Side-chain replacements in an antibody Fv against a carrier domain-containing protein

The target was a carrier domain-containing protein from Pseudomonadota.

Target sequence: MQHLEAVRNILGDVLNLGERKHTLTASSVLLGNIPELDSMAVVNVITALEEYFDFSVDDDEISAQTFETLGSLALFVEHKLSH

Starting Fv, numbered sequentially along each chain: VH: EVQLQQSGAELVKPGASVKLSCTASGFTSNIYSNHWVKQRPEQGLEWIGRIELEEGKTKYDPKFQGKATITADTSSNTAYLQLSSLTSEDTAVYYCARGLRMSYWGQGTTLTVSS VL: DIVLTQSQKFMSTSVGDRVSVTCKASQNVGKYFAWYQQKPGQSPKALIYSASRRHSGVPDRFTGSGSGTDFTLTISNVQSEDLAEYFCQQYLDGLFTFGGGTKLEIK

Modelled complex:
């Protein structure tokens, strides 16, 4: 996945995961598995992605599937950048 | 299509309680928060609080602590705002809003507190 | 708590003009900032999020700018349907607050 490392770093920074971010792989479950990832943390992650990658995300583009795994979030970013 | 449908207008007496509802359709996940906003006549918008639909956690503006109670029923996609010990200061339109950044708004519910 | 001040309560303009609505936050809110439009008799409508990003369906003539404490909503080529009250909002740390509003009148 082209953007996996950047997305991992953004998650680690926004959620203050520290060394725990290094345990995240594409199959790592996010929503419902990382206690720091509540609804406001999702807003913060989306805002950070928008800033880093310079794209806009409407709320209706985001679902539980988007935040299911690190991989699904990285694929969302890839889709935004290629379209 | 995302839609927020709020309950009908209420006319209540001072000292009573009221429970307003907001039913969402077109949402497929509990990732969102439901927000409640007050607008008195000739006044601006005042955020009351929100409920996180995933775990039911609430957060309130300090002005509404003890006045407002926000609950949700995820099985019916409905959020509720309960207002207690009503006074004339509670007369307002109450909006529900939903989405990560309050992108979706209901039509508003008019509450009139009158003796 | 974070206070948002819209120093202009009323503004008057003409169709085709360019107008700017300002909002100042009492502390740094970064880009956790939004603008809403409320037309007479209607619910608020989301215009801008993340300080400068337009919601889907919002015309290009609405632009948001600023970060930190000083924010501006600019409406270029004002149209008669832009008659509304405009509210700023911050959402830093999951506590939401609104500015007092600015009513835009179209001559």
């Amino acid at each position: 996945m082209q953007h996996l490392e950047a997305v991992r770093n953004i998650l680690g920074d926004v959620l203050n995961l520290g060394e725990r971010k290094h345990t995240l792989t594409a199959s790592s479950v996010l929503l419902g598995n990382i206690p720091e990832l509540d609804s406001m943390a999702v807003v913060n992650v989306i805002t950070a992605l928008e800033e880093y990658f310079d794209f806009s995300v409407d709320d209706d583009e985001i679902s539980a599937q988007t935040f299911e795994t690190l991989g699904s979030l990285a694929l969302f970013v890839e889709h935004k950048l290629s379209h | 299509e995302v839609q927020l449908q709020q309950s009908g207008a209420e006319l209540v007496k001072p000292g009573a309680s009221v429970k307003l509802s907001c039913t969402a359709s077109g949402f497929t996940s509990n990732i969102y928060s439901n927000h409640w906003v007050k607008q008195r006549p000739e006044q601006g918008l005042e955020w009351i609080g929100r409920i996180e639909l995933e775990e039911g956690k609430t957060k309130y503006d300090p002005k509404f602590q003890g006045k407002a109670t926000i609950t949700a029923d995820t099985s019916s996609n409905t959020a509720y705002l309960q207002l207690s010990s009503l006074t004339s200061e509670d007369t307002a339109v109450y909006y529900c809003a939903r989405g990560l950044r309050m992108s979706y708004w209901g039509q508003g519910t008019t509450l009139t507190v009158s003796s | 708590d974070i206070v948002l001040t819209q120093s202009q309560k009323f503004m008057s303009t003409s169709v085709g003009d360019r107008v700017s609505v300002t909002c100042k936050a009492s502390q740094n809110v970064g880009k956790y900032f939004a603008w809403y439009q409320q037309k007479p008799g209607q619910s608020p409508k989301a215009l801008i999020y993340s300080a400068s990003r337009r919601h889907s369906g919002v015309p290009d003539r609405f632009t948001g700018s600023g970060s930190g404490t000083d924010f501006t909503l600019t409406i270029s080529n004002v149209q008669s349907e832009d008659l509304a009250e405009y509210f700023c909002q911050q959402y830093l740390d999951g506590l939401f607050t609104f500015g007092g509003g600015t009513k835009l009148e179209i001559k």

All structures and binding effects described here were predicted by computation, and none was measured in a laboratory.

VH S33L, in CDR-H1, gave a better predicted binder than the starting design. Serine had hydrogen-bonded to target S39. Leucine packed against that residue instead, and the VH I31 backbone gained a hydrogen bond to it, although VL R53 lost its salt bridge to target E50. The larger nonpolar side chain may have fitted this spot more closely. This mutant became the current lead.

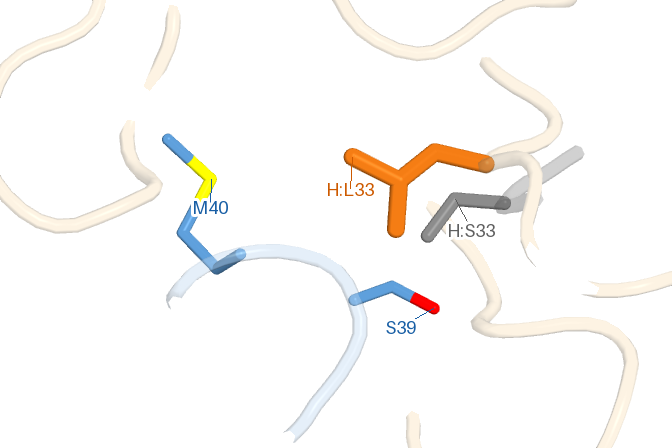
VH S33L beside target S39 and M40, with the old side chain gray, the new one orange and target residues blue. Throughout, dashed lines are the polar contacts of just the one model drawn; the text follows the consensus of the predictions, so the two can differ.

VH I31V, in the same loop, was expected to reduce affinity. Valine kept the backbone hydrogen bond to target S39 but lost isoleucine's packing against target I62, S63 and A64, and VH L100 lost contact with target V42. The shorter side chain probably could not reach far enough. Isoleucine stayed.

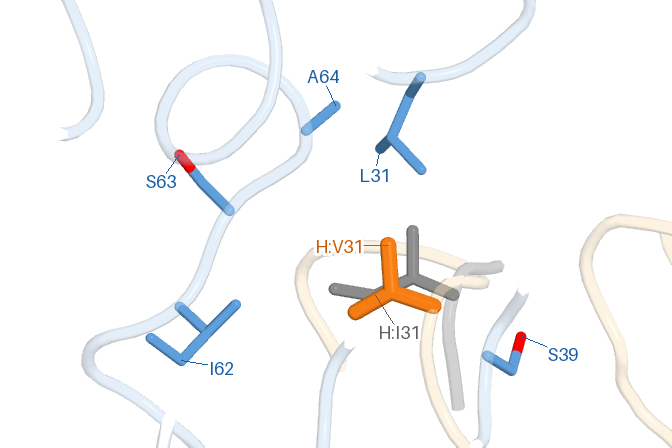
VH I31V with target L31, S39, I62, S63 and A64.

The CDR-H2 replacement VH E52W was predicted to be damaging. Glutamate had rested against target D38 and S39, while tryptophan retained only S39. This removed a close pairing of negative charges, but VH I31 and Y32 lost contacts, suggesting that the bulky ring disturbed CDR-H1. The current lead was unchanged.

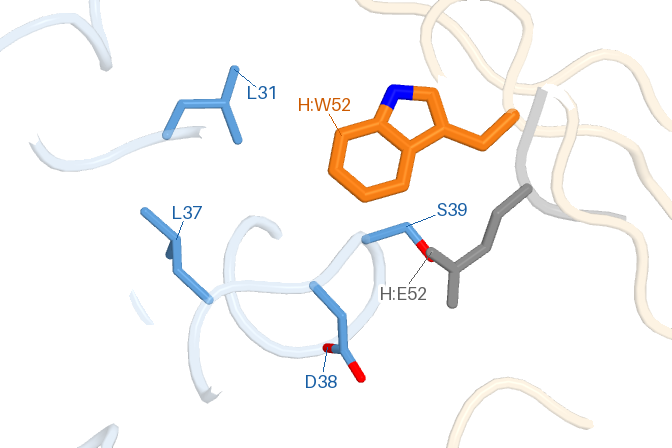
VH E52W near target L31, L37, D38 and S39.

Together, VL Y49R in the framework and VL R53F in CDR-L2 were expected to enhance affinity. VL R49 kept tyrosine's hydrogen bond to the target V57 backbone, and added salt bridges to target E50 and D58 and a hydrogen bond to target S56. VL F53 gave up arginine's hydrogen bonds and its salt bridge to target D54, and lay against target E50, F55 and S56. A positive charge thus remained near the acidic patch with a ring packed beside it, though the two contributions could not be separated. Both were carried forward.

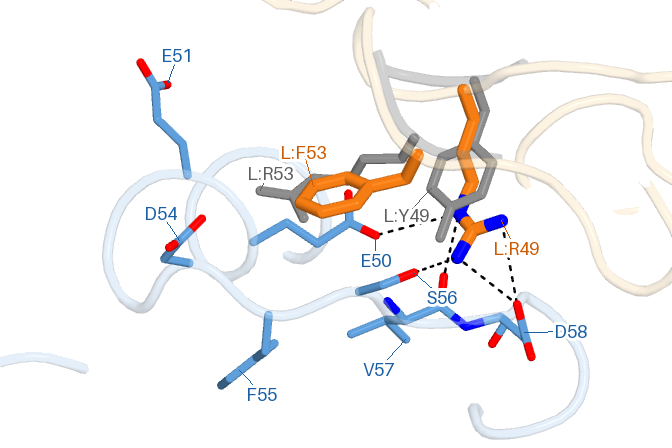
VL Y49R and R53F with target E50, D54, F55, S56, V57 and D58.

The mutant combining VH R50W and VL F96P was a much poorer predicted binder. Both original residues, in CDR-H2 and CDR-L3 respectively, had packed against target M40. Tryptophan still did, but proline made no steady contact, and VH I31 and Y32 lost hydrogen bonds. Reduced cover for the methionine or altered loop shape could have been responsible. Neither replacement was kept.

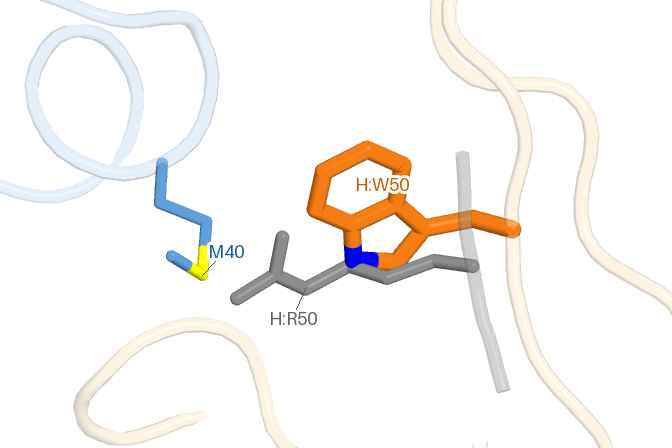
VH R50W beside target M40.

VL S50A, in CDR-L2, was predicted to be damaging. The serine hydroxyl had hydrogen-bonded to target E50, whereas alanine only grazed target T47 and E50. VL R49 also lost its bond to target S56. Since alanine is essentially serine without the hydroxyl, that group appeared useful, and serine was retained.

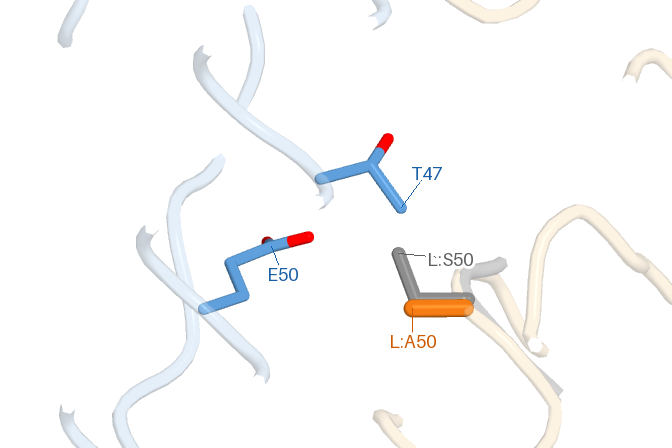
VL S50A with target T47 and E50.

A large drop in affinity was expected for VH S29T, VH R50D and VL G94L combined. Threonine in CDR-H1 gained packing on target S63, and leucine in CDR-L3 reached target S39, M40 and V43. However, aspartate lost arginine's contact with target M40, and VH I31 and L33 lost their contacts with target S39. Crowding by the new leucine, or added negative charge facing an acidic target, may have outweighed the gains. The mutant was set aside.

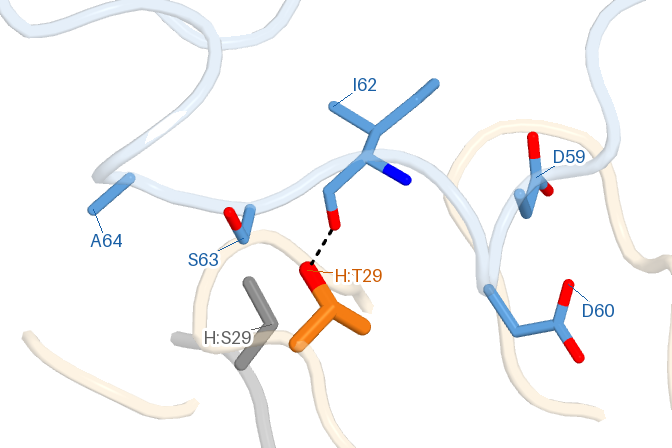
VH S29T with target D59, D60, I62, S63 and A64.

On its own, VL F96V made a poorer predicted binder. Valine did not reach target M40 as phenylalanine had, and VH R50 lost its packing there too. Aromatic rings associate well with methionine, and this one may also have helped position the arginine. Phenylalanine remained.

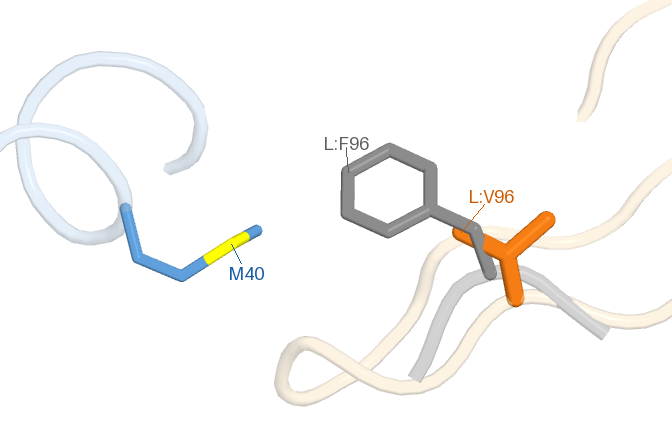
VL F96V near target M40.

VH L33Y, VL F53N and VL F96I were together predicted to be very damaging. Tyrosine kept the packing on target S39 and added a hydrogen bond to the target M40 backbone. Asparagine hydrogen-bonded to target E50 but lost the ring's packing on target E50 and F55. Isoleucine, like valine, missed target M40, as did VH R50. The new hydrogen bonds apparently did not make up for the lost packing, and the current lead stood.

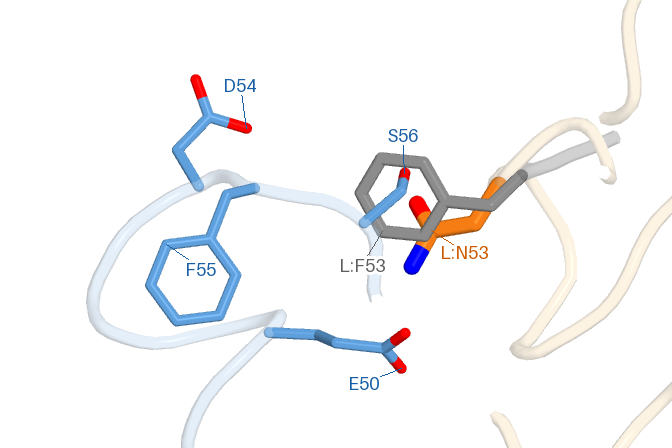
VL F53N with target E50, D54, F55 and S56.

VL S50L was expected to reduce affinity sharply. Leucine exchanged the hydrogen bond to target E50 for packing on target E51. Farther away, VH I31 and L100 lost contact with target I62, and VH L100 with target V42. Alanine had also lacked the hydroxyl, so the greater penalty here may have come from bulk shifting the Fv on the target. Serine again stayed.

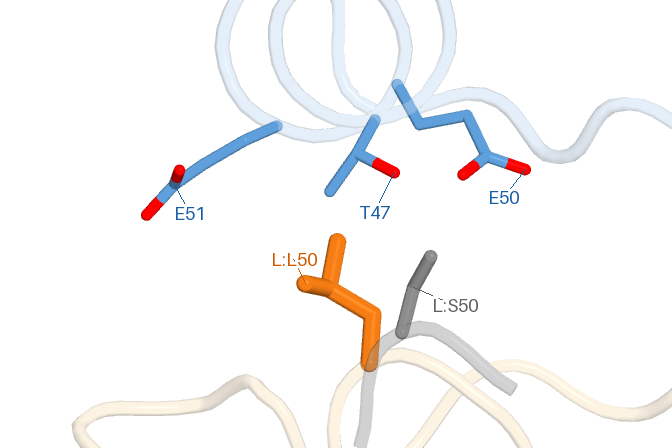
VL S50L with target T47, E50 and E51.

With VL R49L, the Fv was a poorer predicted binder. Leucine made no steady contact, forfeiting the salt bridges to target E50 and D58 and the hydrogen bonds to target S56 and V57. A purely aliphatic side chain seemed ill suited to this polar patch, and it was not adopted.

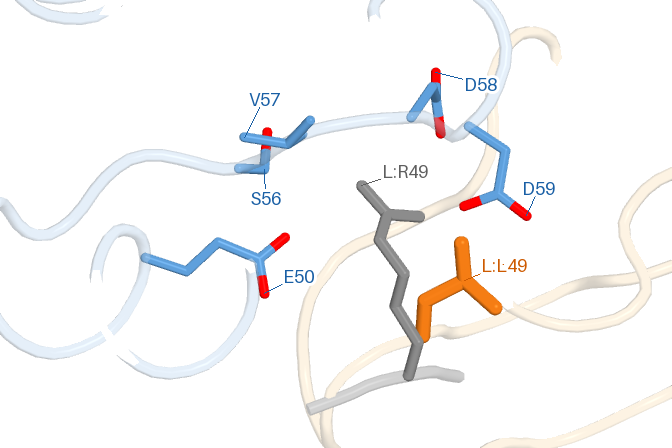
VL R49L with target E50, S56, V57, D58 and D59.

Pairing VH R50Q with VH G99H was predicted to be highly damaging. Glutamine only brushed target M40. In CDR-H3, where glycine had hardly met the target, histidine bonded to the target D59 backbone and packed on target D59 and D60. Meanwhile VH I31 and Y32 lost contacts. The ring may have been too large, but the loss of arginine could also have accounted for the result. Both were dropped.

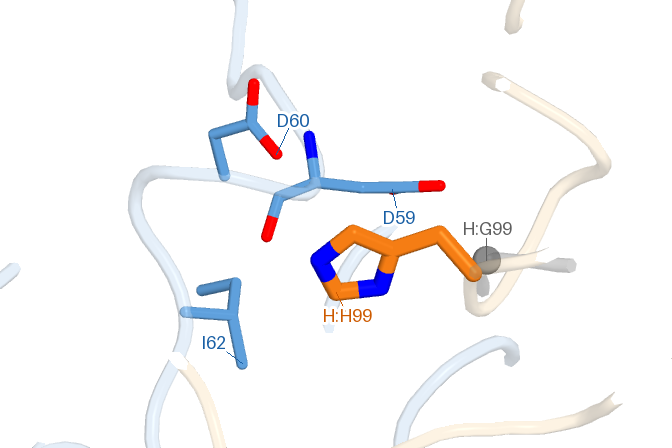
VH G99H with target D59, D60 and I62.

VH Y104R with VL R49N was predicted to be tolerated, with no clear change in affinity. Asparagine lost all the steady contacts of VL R49. The new CDR-H3 arginine formed a salt bridge to target D60, which tyrosine had only skimmed. A gain at one acidic site may have offset a loss at the other, and the current lead was kept.

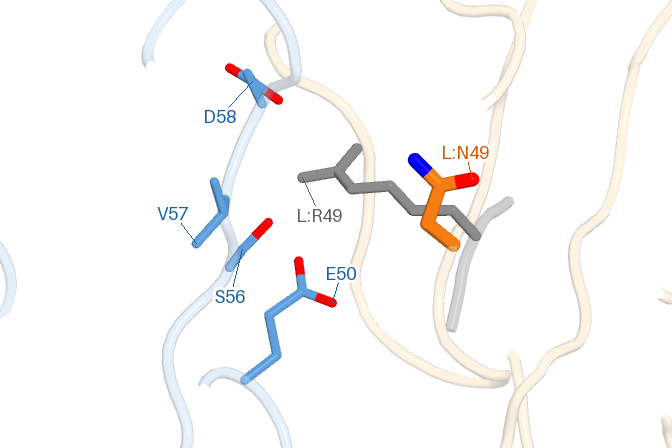
VL R49N with target E50, S56, V57 and D58.

VH L33P, VH L100Y and VL F96Y together produced a far poorer predicted binder. Proline lost the packing on target S39. VH Y100 kept leucine's contacts with target V42, V43 and I62 and its backbone bond to target D59, while its packing shifted from D59 to S39. VL Y96 lost target M40 despite being aromatic, and only grazed target V43. The losses at VH 33 and VL 96 were plausible causes, although no single replacement could be blamed. None was carried forward.

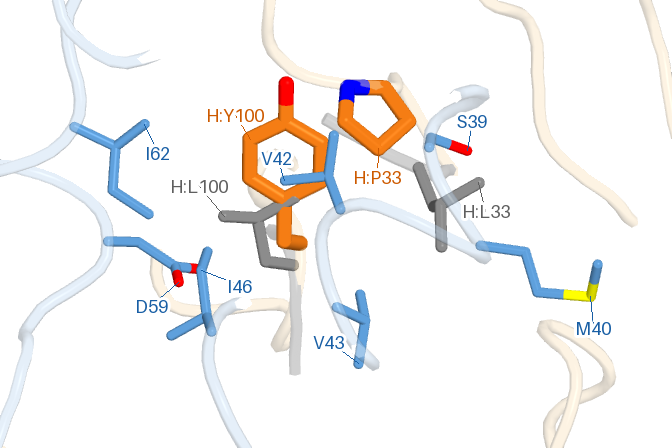
VH L100Y and L33P with target S39, M40, V42, V43, D59 and I62.

The combination of VH G99S, VL R49Y and VL S56L was predicted to be advantageous. Serine added packing and a hydrogen bond to target D59. The restored VL Y49 gave up the salt bridges but packed on target V57 and kept the bond to its backbone. VL L56, in CDR-L2, had no steady contact, where serine had just brushed target D58. Elsewhere, VH S29, N30 and Y104 gained hydrogen bonds to target I62, A64 and D60, respectively, while VH I31 and Y32 lost bonds. A small hydroxyl may have suited target D59, but its effect was not isolated. This mutant became the current lead.

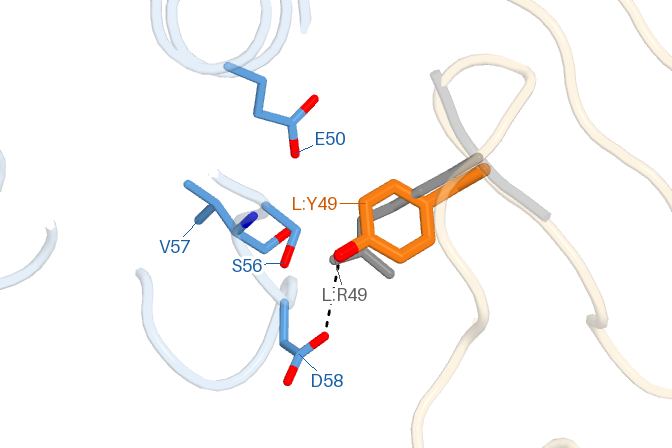
VL R49Y with target E50, S56, V57 and D58.

VL F53Y was expected to leave affinity about the same. Tyrosine preserved the packing on target E50, F55 and S56 and added a hydrogen bond to the F55 backbone. That bond brought no evident benefit, suggesting that the shared ring mattered more. Phenylalanine was retained.

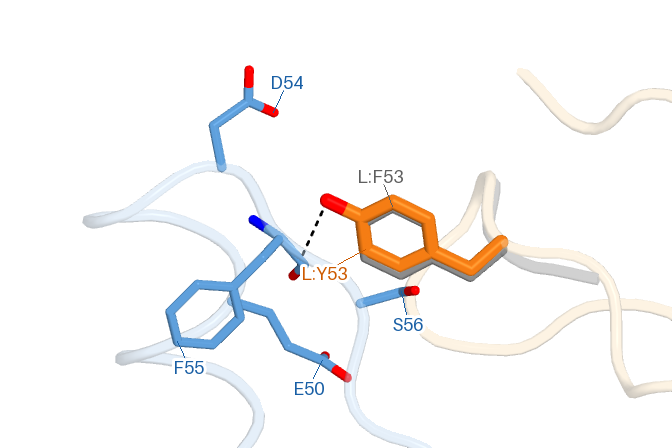
VL F53Y with target E50, D54, F55 and S56.

The best design overall carried VH S33L, VH G99S, VL R53F and VL S56L, with VL 49 back to tyrosine. It was a far better predicted binder than the starting Fv, and its interface was modelled with confidence.

Final Fv: VH: EVQLQQSGAELVKPGASVKLSCTASGFTSNIYLNHWVKQRPEQGLEWIGRIELEEGKTKYDPKFQGKATITADTSSNTAYLQLSSLTSEDTAVYYCARSLRMSYWGQGTTLTVSS VL: DIVLTQSQKFMSTSVGDRVSVTCKASQNVGKYFAWYQQKPGQSPKALIYSASFRHLGVPDRFTGSGSGTDFTLTISNVQSEDLAEYFCQQYLDGLFTFGGGTKLEIK

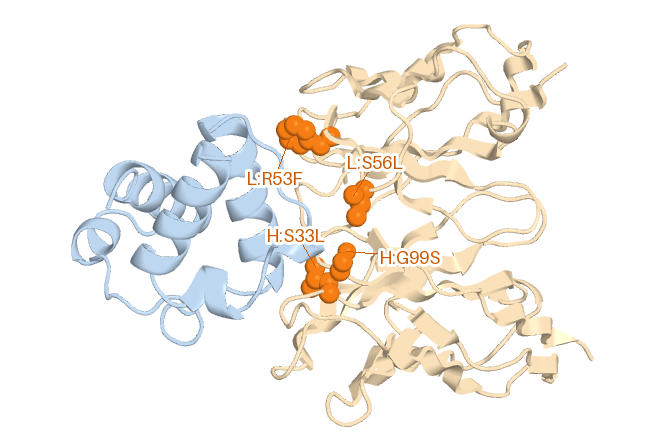
The whole final complex, with the target pale blue, the Fv pale orange and side chains that differ from the start as orange spheres.

Overall, the predictions favored nonpolar packing around target S39, M40, V42, V43 and I62. Leucine suited VH 33, isoleucine was preferred to valine at VH 31, and phenylalanine at VL 96 covered target M40 alongside VH R50. VH L100 and VL Y91 completed this surface, though neither was varied alone.

The target's acidic residues were best met by hydrogen-bond donors and positive charge. Serine at VL 50 suited target E50, and VH S99 and S103 bonded to target D59. VH R101, which was never varied, formed salt bridges to both. Along target F55 to V57, the leading designs had an aromatic ring at VL 53 and a long side chain able to bond to the target backbone, tyrosine or arginine, at VL 49.

The predictions disfavored removing the VL 50 hydroxyl, especially in exchange for bulk, shortening VH 31 or VL 96, and placing leucine at VL 49 or tryptophan at VH 52. Every mutant that replaced VH R50 also fared much worse, though always with other replacements present. New local contacts often brought no predicted gain when established packing was lost elsewhere.